User: The target is a limonene-1,2-epoxide hydrolase domain-containing protein from Actinomycetota, and the binder is a nanobody.

Target: MSSPVDVVRHFCALMEQRDAEALRPLLAEGAVYQNVGMPAFTGPDAIVENMAAQFAMFPDAYAFEIVNLASDGSVVLTERLDYIQAPDGSKPAIPVMGTFVVDDEGRITRWTDYFDLNLIMKLMQGEDISALVPATA

Starting design: QLQLVESGGGLVQPGGSLRLSCEASGFTLKGSILYWYRQAPGKQRELVAFIMFKYFPVYADSVKGRFTISRDNAKNTVYLQMNSLRPEDTAIYYCAKSDPSRPPLSLYWGKGTPVTVSS

Backbone model:
């Protein structure tokens, strides 16, 4: 029997496979994925399509590293470092706080990510953001 | 042939609005990172906003809350809605797109459209 924590750890671990269809079994029919500040994606089709586009954008590496995790019933809170492959061979990390709600059937009904869009802008401008992100693992 | 053509620039009073368009030909915008840069007289070209995927817009601090980037894949066009314009927004505005065969920082550039915000 999979706990909400087990479901979320599995979901995050699947990101390294960069196979968006592998995520679909873990998503509830009404699942909502949202990066705060942006419109939400509702339902597995929209979420999987969005993740496929993200994986195609970063074909060399894409990973969610959980640094810390806590849970309260069906709610799972994660502190992550989300990695992408840069063209120079480096693997820059973006710190993300992500929250999940998991239903009684072991499916994610809500996935909400919080992160600093200014870091994304700086990275895309070619800035070295290493001094601006937590030093971890 | 790949082409990016900006339009919608012009002269506007402070506090006014403009909507820039960038129409692509020779490729589809779907799946590309699309950018708006600007270059003020005597300044380096700077990134103003970009949009990844369908719904992931990101903005420079100087334009947050005033500018909105969007895309219309059916029209193969990216837009920059500029509201509450200020004299310091005066620049030549360029659209750009990522080259999918190259790193994200390798860009195809448009010709630019001038924007003047004068008091």
């Amino acid at each position: 029997m999979s706990s909400p924590v087990d479901v979320v750890r599995h979901f995050c671990a699947l990101m390294e496979q960069r196979d968006a269809e592998a995520l679909r079994p873990l998503l509830a029919e009404g699942a909502v994925y949202q990066n705060v500040g942006m419109p939400a994606f509702t339902g597995p089709d929209a979420i999987v399509e969005n993740m496929a586009a993200q994986f195609a954008m970063f074909p060399d590496a894409y990973a969610f590293e959980i640094v810390n995790l806590a849970s309260d019933g069906s709610v799972v809170l994660t502190e992550r470092l989300d990695y992408i492959q840069a063209p120079d061979g480096s693997k820059p990390a973006i710190p993300v706080m992500g929250t999940f709600v998991v239903d009684d059937e072991g499916r994610i009904t809500r996935w909400t990510d919080y992160f600093d869009l200014n870091l994304i802008m700086k990275l895309m401008q070619g800035e070295d953001i290493s001094a601006l992100v937590p030093a971890t693992a | 042939q790949l082409q990016l053509v900006e339009s919608g620039g012009g002269l506007v009073q402070p506090g006014g609005s403009l909507r820039l368009s960038c129409e692509a030909s020779g490729f589809t915008l779907k799946g590309s990172i699309l950018y708006w840069y600007r270059q003020a007289p005597g300044k380096q070209r700077e990134l103003v906003a970009f949009i990844m995927f369908k719904y992931f817009p990101v903005y420079a601090d100087s334009v947050k809350g005033r500018f909105t980037i969007s895309r219309d894949n059916a029209k193969n066009t990216v837009y920059l809605q500029m509201n509450s314009l200020r004299p310091e927004d005066t620049a030549i505005y360029y659209c750009a797109k990522s080259d999918p065969s190259r790193p994200p920082l390798s860009l195809y550039w448009g010709k630019g459209t001038p924007v003047t915000v004068s008091s």

How does this design sit?

Advisor: The structures and changes in binding described here are all computed, not measured. Numbering is sequential along each chain, with no antibody scheme.

The interface is mostly hydrophobic. In the binder's CDR2, Phe50 and Val58 rest on the target helix around Ile120 and Met121, Phe53 meets the helix around Ala53, and Tyr55, Phe56 and Pro57 cover the target surface around Met38 and Phe41. Binder Ile33 and Tyr35 in CDR1 touch target Met124, and CDR3 reaches target Pro87. From the framework, Leu47 meets target Met121 and Gln125, and Lys64 hydrogen-bonds to target Asn118.

This design is our first reference, and any mutant that improves on the reference replaces it.

User: What do Y55W, Y59N and P103I do together?

Advisor: Binder Tyr55 lies against target Phe41, Tyr59 grazes target Met121, and Pro103 rests on target Pro87. Predicted affinity rises, making this mutant the reference. Trp55 keeps Phe41 and adds target Met38, Asn50 and Gln54, Asn59 still grazes Met121, and Ile103 meets target Gln85. Binder Met52 and Leu105 gain target Phe58 and Pro87 respectively, while Val58 loses target Leu117. The broader ring may help, but no single mutation can be credited.

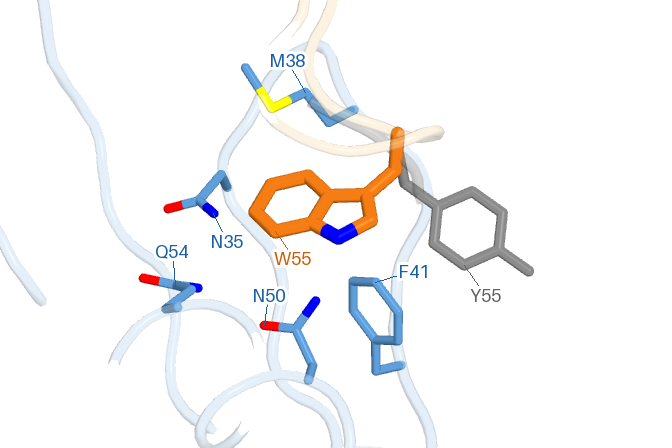
Y55W near target Met38, Phe41, Asn50 and Gln54, with the old side chain gray, the new one orange and target residues blue. Throughout, dashed lines are the polar contacts of just the one model drawn; the text goes by what most predictions agree on, which may be fewer bonds.

User: What about F53I?

Advisor: Binder Phe53 contacts target Ala53, Gln54 and Met57. The mutation is predicted to be damaging, so the reference stays. No reliable pose emerges, but a branched side chain may fit this helix less well than a flat ring.

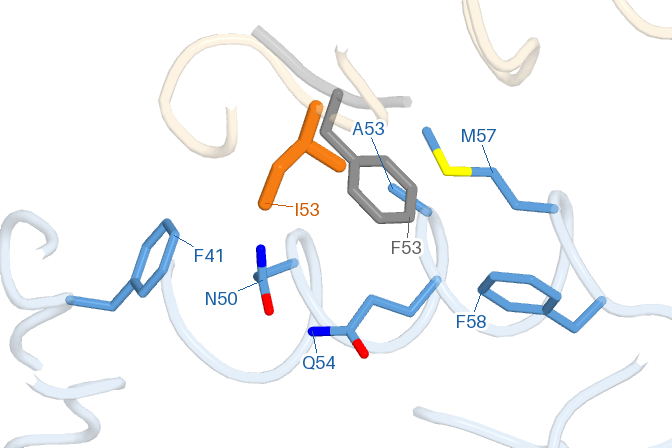
F53I beside target Ala53, Gln54, Met57 and Phe58.

User: And F53G?

Advisor: This removes the side chain covering target Ala53, Gln54 and Met57. Predicted affinity falls sharply. The binder's placement is uncertain, though glycine presumably leaves the patch bare and loosens CDR2.

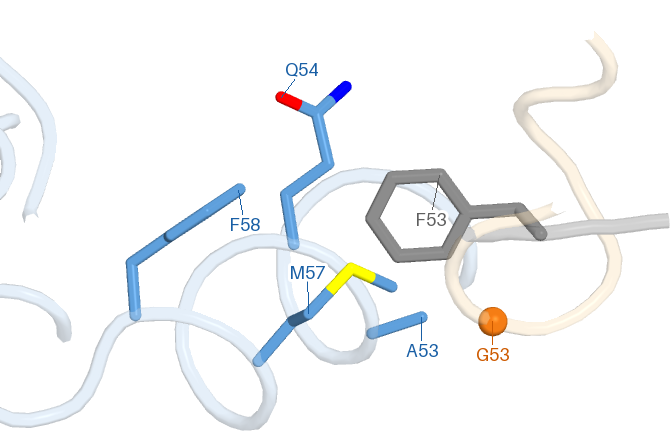
F53G with target Ala53, Gln54, Met57 and Phe58.

User: How does F50Y fare?

Advisor: Binder Phe50 sits against target Ile120, Met121 and Met124. The change is predicted to be very damaging, with no dependable pose. The added hydroxyl may be costly to bury among these nonpolar side chains.

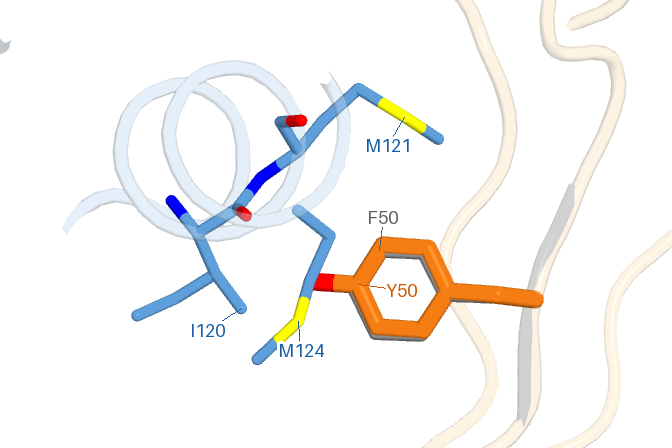
F50Y laid onto the earlier design's pose, near target Ile120, Met121 and Met124.

User: And F50I?

Advisor: Isoleucine replaces the same ring on target Ile120, Met121 and Met124, and predicted affinity falls. Ile50 keeps the methionines but loses Ile120. Binder Met52 also loses target Phe58, and Trp55 loses target Met38 and Gln54. Hydrophobicity without the ring's reach seems insufficient.

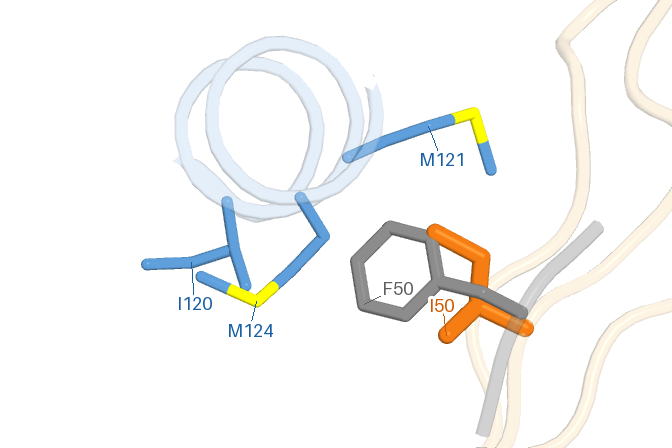
F50I against target Ile120, Met121 and Met124.

User: What does S101G do?

Advisor: Binder Ser101, in CDR3, has no lasting contact with the target. The mutation is predicted to be advantageous and joins the reference. Gly101 forms a backbone-to-backbone hydrogen bond with target Met57. Binder Arg102 gains target Pro87, Ile103 gains target Met124, and Lys64 picks up a hydrogen bond to target Asn118. Glycine's small size and backbone freedom probably let the loop settle closer.

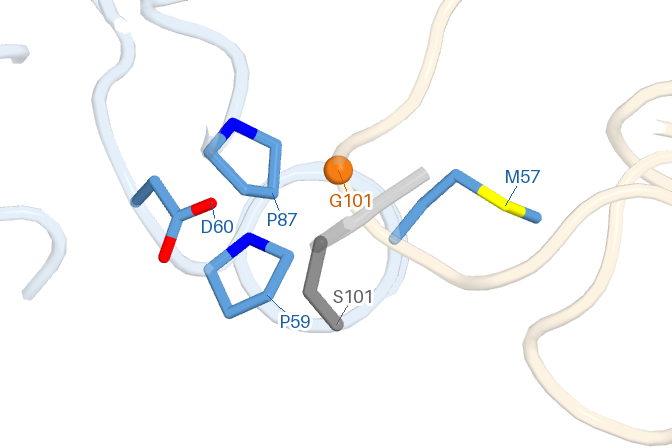
S101G, with the old binder laid onto the new pose, near target Met57, Pro59, Asp60 and Pro87.

User: What happens with F50A?

Advisor: The binder's ring on target Ile120, Met121 and Met124 shrinks to a methyl group. Predicted affinity falls far below the new reference. The pose is unresolved, but alanine is probably too short to span this patch.

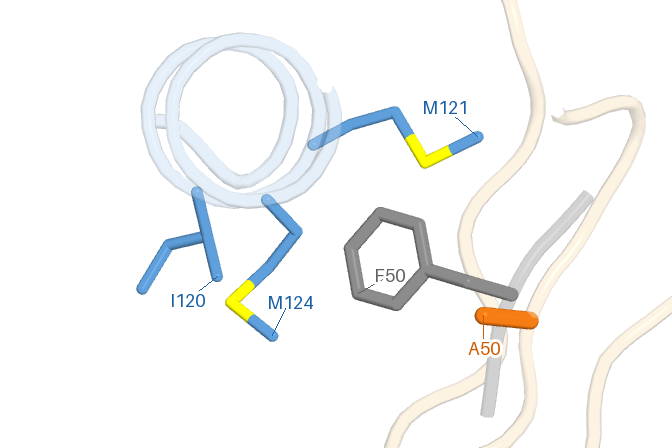
F50A facing target Ile120, Met121 and Met124.

User: And with W55G?

Advisor: Binder Trp55 spreads across target Met38, Phe41, Asn50 and Gln54. Its removal is predicted to be severely damaging. The mutant cannot be placed reliably, plausibly because a broad packing surface is gone.

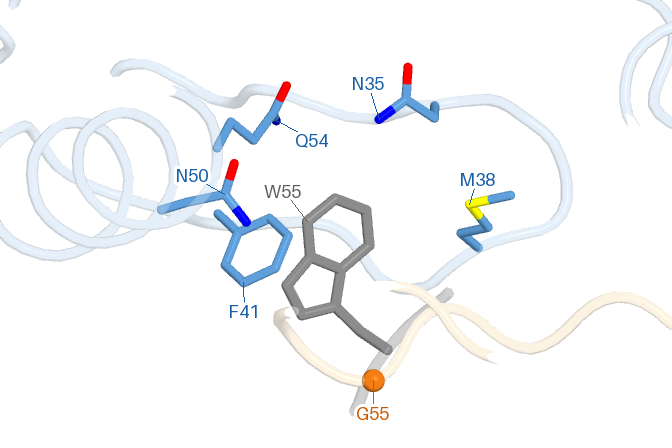
W55G laid onto the earlier design's pose, near target Met38, Phe41, Asn50 and Gln54.

User: How does F53I behave with Gly101 present?

Advisor: Binder Phe53 still touches target Ala53, Gln54 and Met57 in this reference. Predicted affinity falls steeply, again without a trustworthy pose. The CDR3 hydrogen bond apparently cannot compensate for the ring.

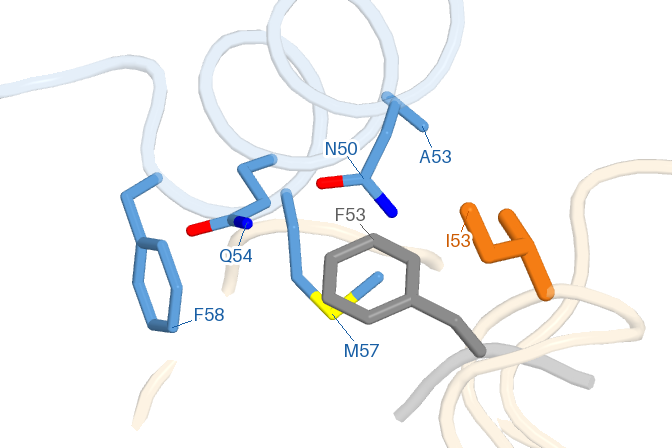
F53I near target Asn50, Ala53, Gln54 and Met57.

User: What about S32T, F53N and G101S together?

Advisor: Binder Ser32, in CDR1, brushes target Met57, Phe53 covers target Ala53, Gln54 and Met57, and Gly101 bonds to that methionine's backbone. The combination is predicted to be highly damaging, and its contacts are uncertain. It may disturb both packing and hydrogen bonding around Met57, though the effects cannot be separated.

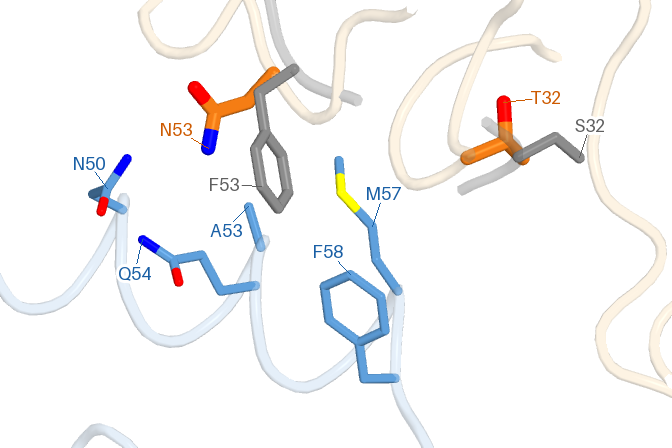
F53N and S32T near target Ala53, Gln54, Met57 and Phe58.

User: And F53L?

Advisor: Leucine replaces the binder's ring on target Ala53, Gln54 and Met57. A large fall in predicted affinity follows. Leu53 touches the same residues, but binder Gly101 loses its hydrogen bond to target Met57. The ring's shape may help seat the binder so that this bond can form.

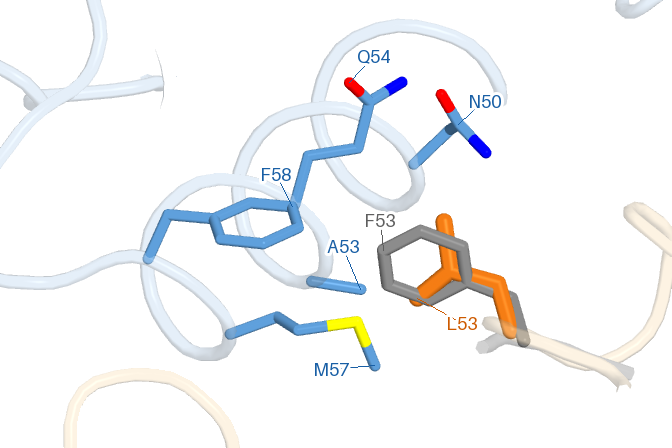
F53L beside target Ala53, Gln54, Met57 and Phe58.

User: What do S32D, F53Y and P100E do?

Advisor: Binder Ser32 skims target Met57, Phe53 lies on target Ala53, Gln54 and Met57, and Pro100 in CDR3 meets target Pro59. Predicted affinity falls greatly, and no pose is convincing. Adding charges and a hydroxyl around a largely nonpolar patch may be costly, but each mutation's share is unknown.

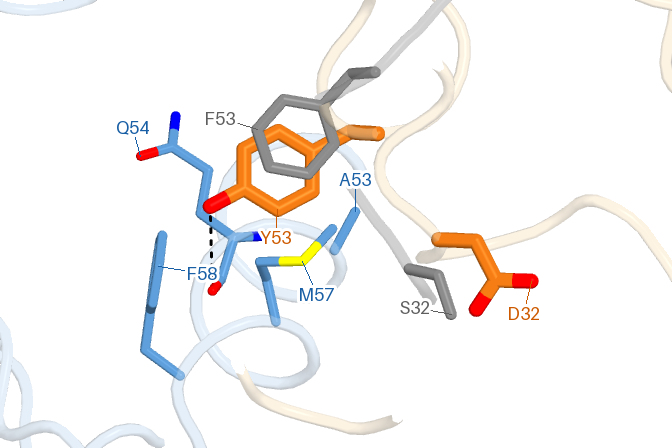
F53Y and S32D near target Ala53, Gln54, Met57 and Phe58.

User: And F53Y, W55Y and P104E?

Advisor: In the reference, binder Phe53 touches target Ala53, Gln54 and Met57, Trp55 touches target Met38, Phe41, Asn50 and Gln54, and Pro104 touches target Met124. This set is predicted to be strongly damaging. Tyr53 hydrogen-bonds to target Gln54 but loses Ala53, Tyr55 covers only target Pro39 and Phe41, and Glu104 makes no stable contact. Binder Met52 gains target Met57, and Val58 gains target Leu117. The lost packing seems to outweigh these gains, with no one mutation clearly responsible.

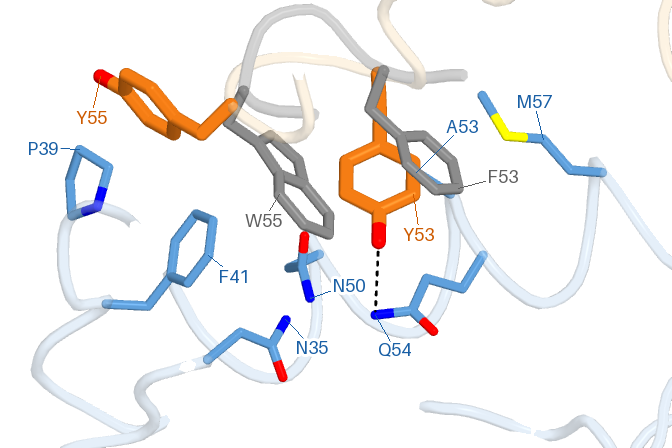
F53Y and W55Y among target Pro39, Phe41, Ala53, Gln54 and Met57.

User: What does F53N do alone?

Advisor: A small amide replaces the binder's ring on target Ala53, Gln54 and Met57. Predicted affinity falls heavily, leaving no clear pose. Asparagine is probably too small and polar for this site.

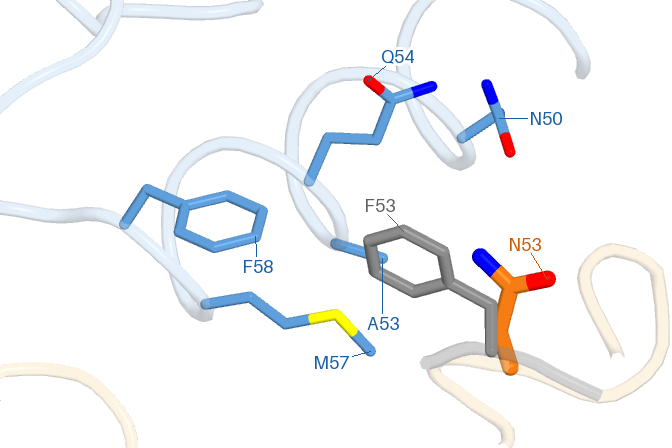
F53N with target Asn50, Ala53, Gln54 and Met57.

User: How about G31L, F50V and G101L?

Advisor: Binder Gly31, in CDR1, lightly touches target Met57, Phe50 rests on target Ile120, Met121 and Met124, and Gly101 bonds to target Met57. Together the mutations are predicted to be very damaging, and the geometry is unsettled. Valine may underfill its site, or the leucines may crowd Met57.

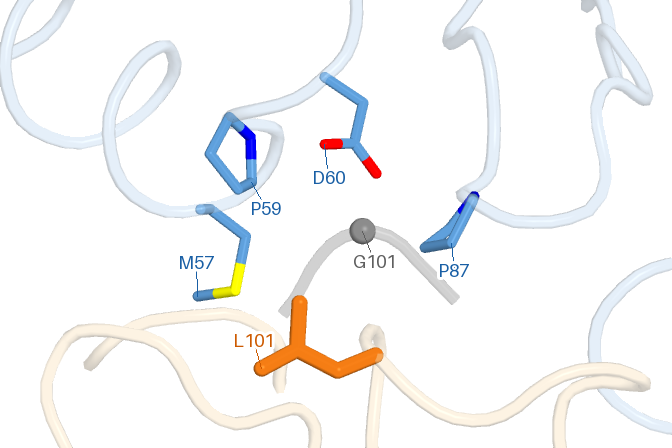
G101L laid onto the earlier design's pose, near target Met57, Pro59, Asp60 and Pro87.

User: And W55S?

Advisor: Serine replaces the binder's indole on target Met38, Phe41, Asn50 and Gln54. Predicted affinity falls sharply. Ser55 only grazes Phe41, binder Leu47 loses target Met124, and Lys64 loses its bond to target Asn118. As with glycine, the missing surface is the likely cause.

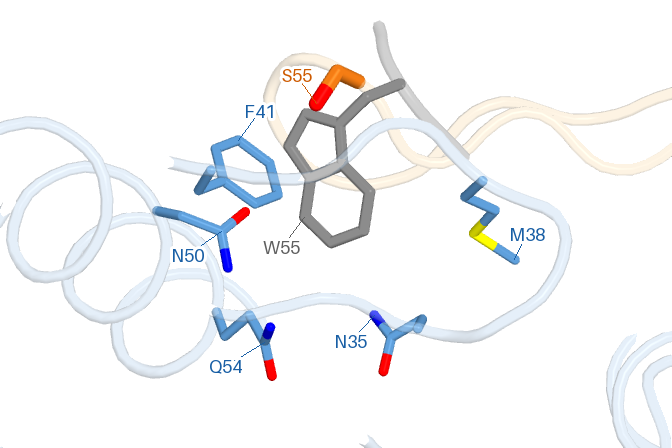
W55S near target Met38, Phe41, Asn50 and Gln54.

User: What does N59Y do?

Advisor: It restores the starting tyrosine in CDR2, where binder Asn59 only brushes target Met121. The mutation is predicted to be advantageous, so this mutant becomes the reference. Tyr59 also just brushes Met121, while binder Trp55 gains target Pro39. The contacts at position 59 do not explain the improvement.

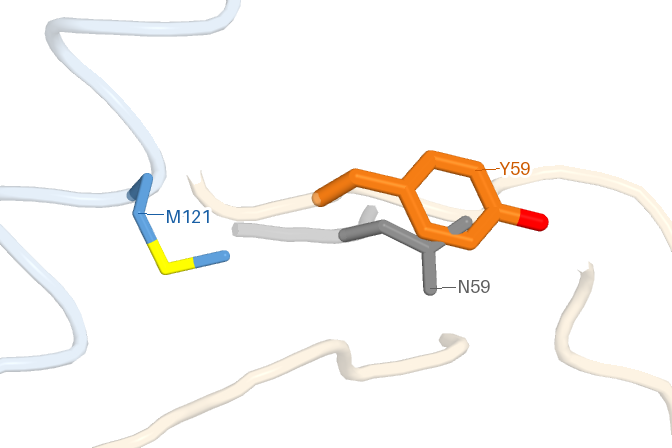
N59Y beside target Met121.

User: Which design is best overall?

Advisor: The current reference, which differs from the start by Y55W, S101G and P103I. Its predicted affinity is far higher than the start's, and its interface is modelled with confidence.

Final design: QLQLVESGGGLVQPGGSLRLSCEASGFTLKGSILYWYRQAPGKQRELVAFIMFKWFPVYADSVKGRFTISRDNAKNTVYLQMNSLRPEDTAIYYCAKSDPGRIPLSLYWGKGTPVTVSS

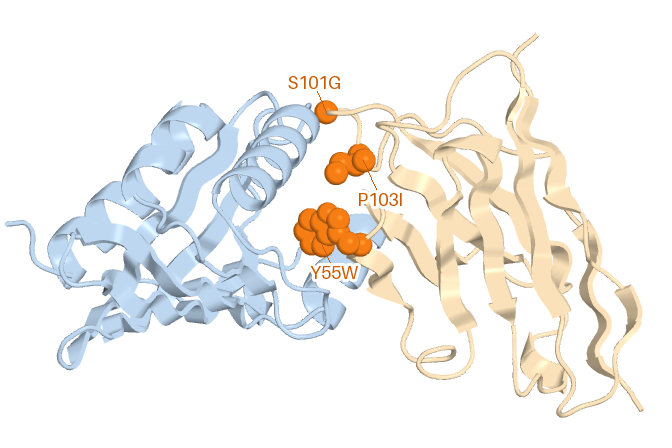
The whole final complex, with the target pale blue, the binder pale orange and side chains that differ from the start as orange spheres.

User: What does this target want from a binder?

Advisor: The predictions favor large aromatics in CDR2 against a methionine-rich surface: Phe50 on target Ile120, Met121 and Met124, Phe53 on target Ala53, Gln54 and Met57, and Trp55 on target Met38, Pro39, Phe41 and Asn50. They also favor binder Gly101, whose backbone bonds to target Met57, and tyrosine over asparagine at binder position 59. Ile103 is carried along without being isolated, and binder Ile33, Tyr35, Leu47, Phe56, Pro57, Val58 and Lys64 supply contacts but are never varied.

They disfavor smaller or aliphatic residues at binder positions 50 and 53, a hydroxyl on the ring at 50, and tiny residues at 55. Tyrosine at 53, bulk at 101 and acidic residues at 32, 100 or 104 also look risky, though that evidence comes only from combined mutations.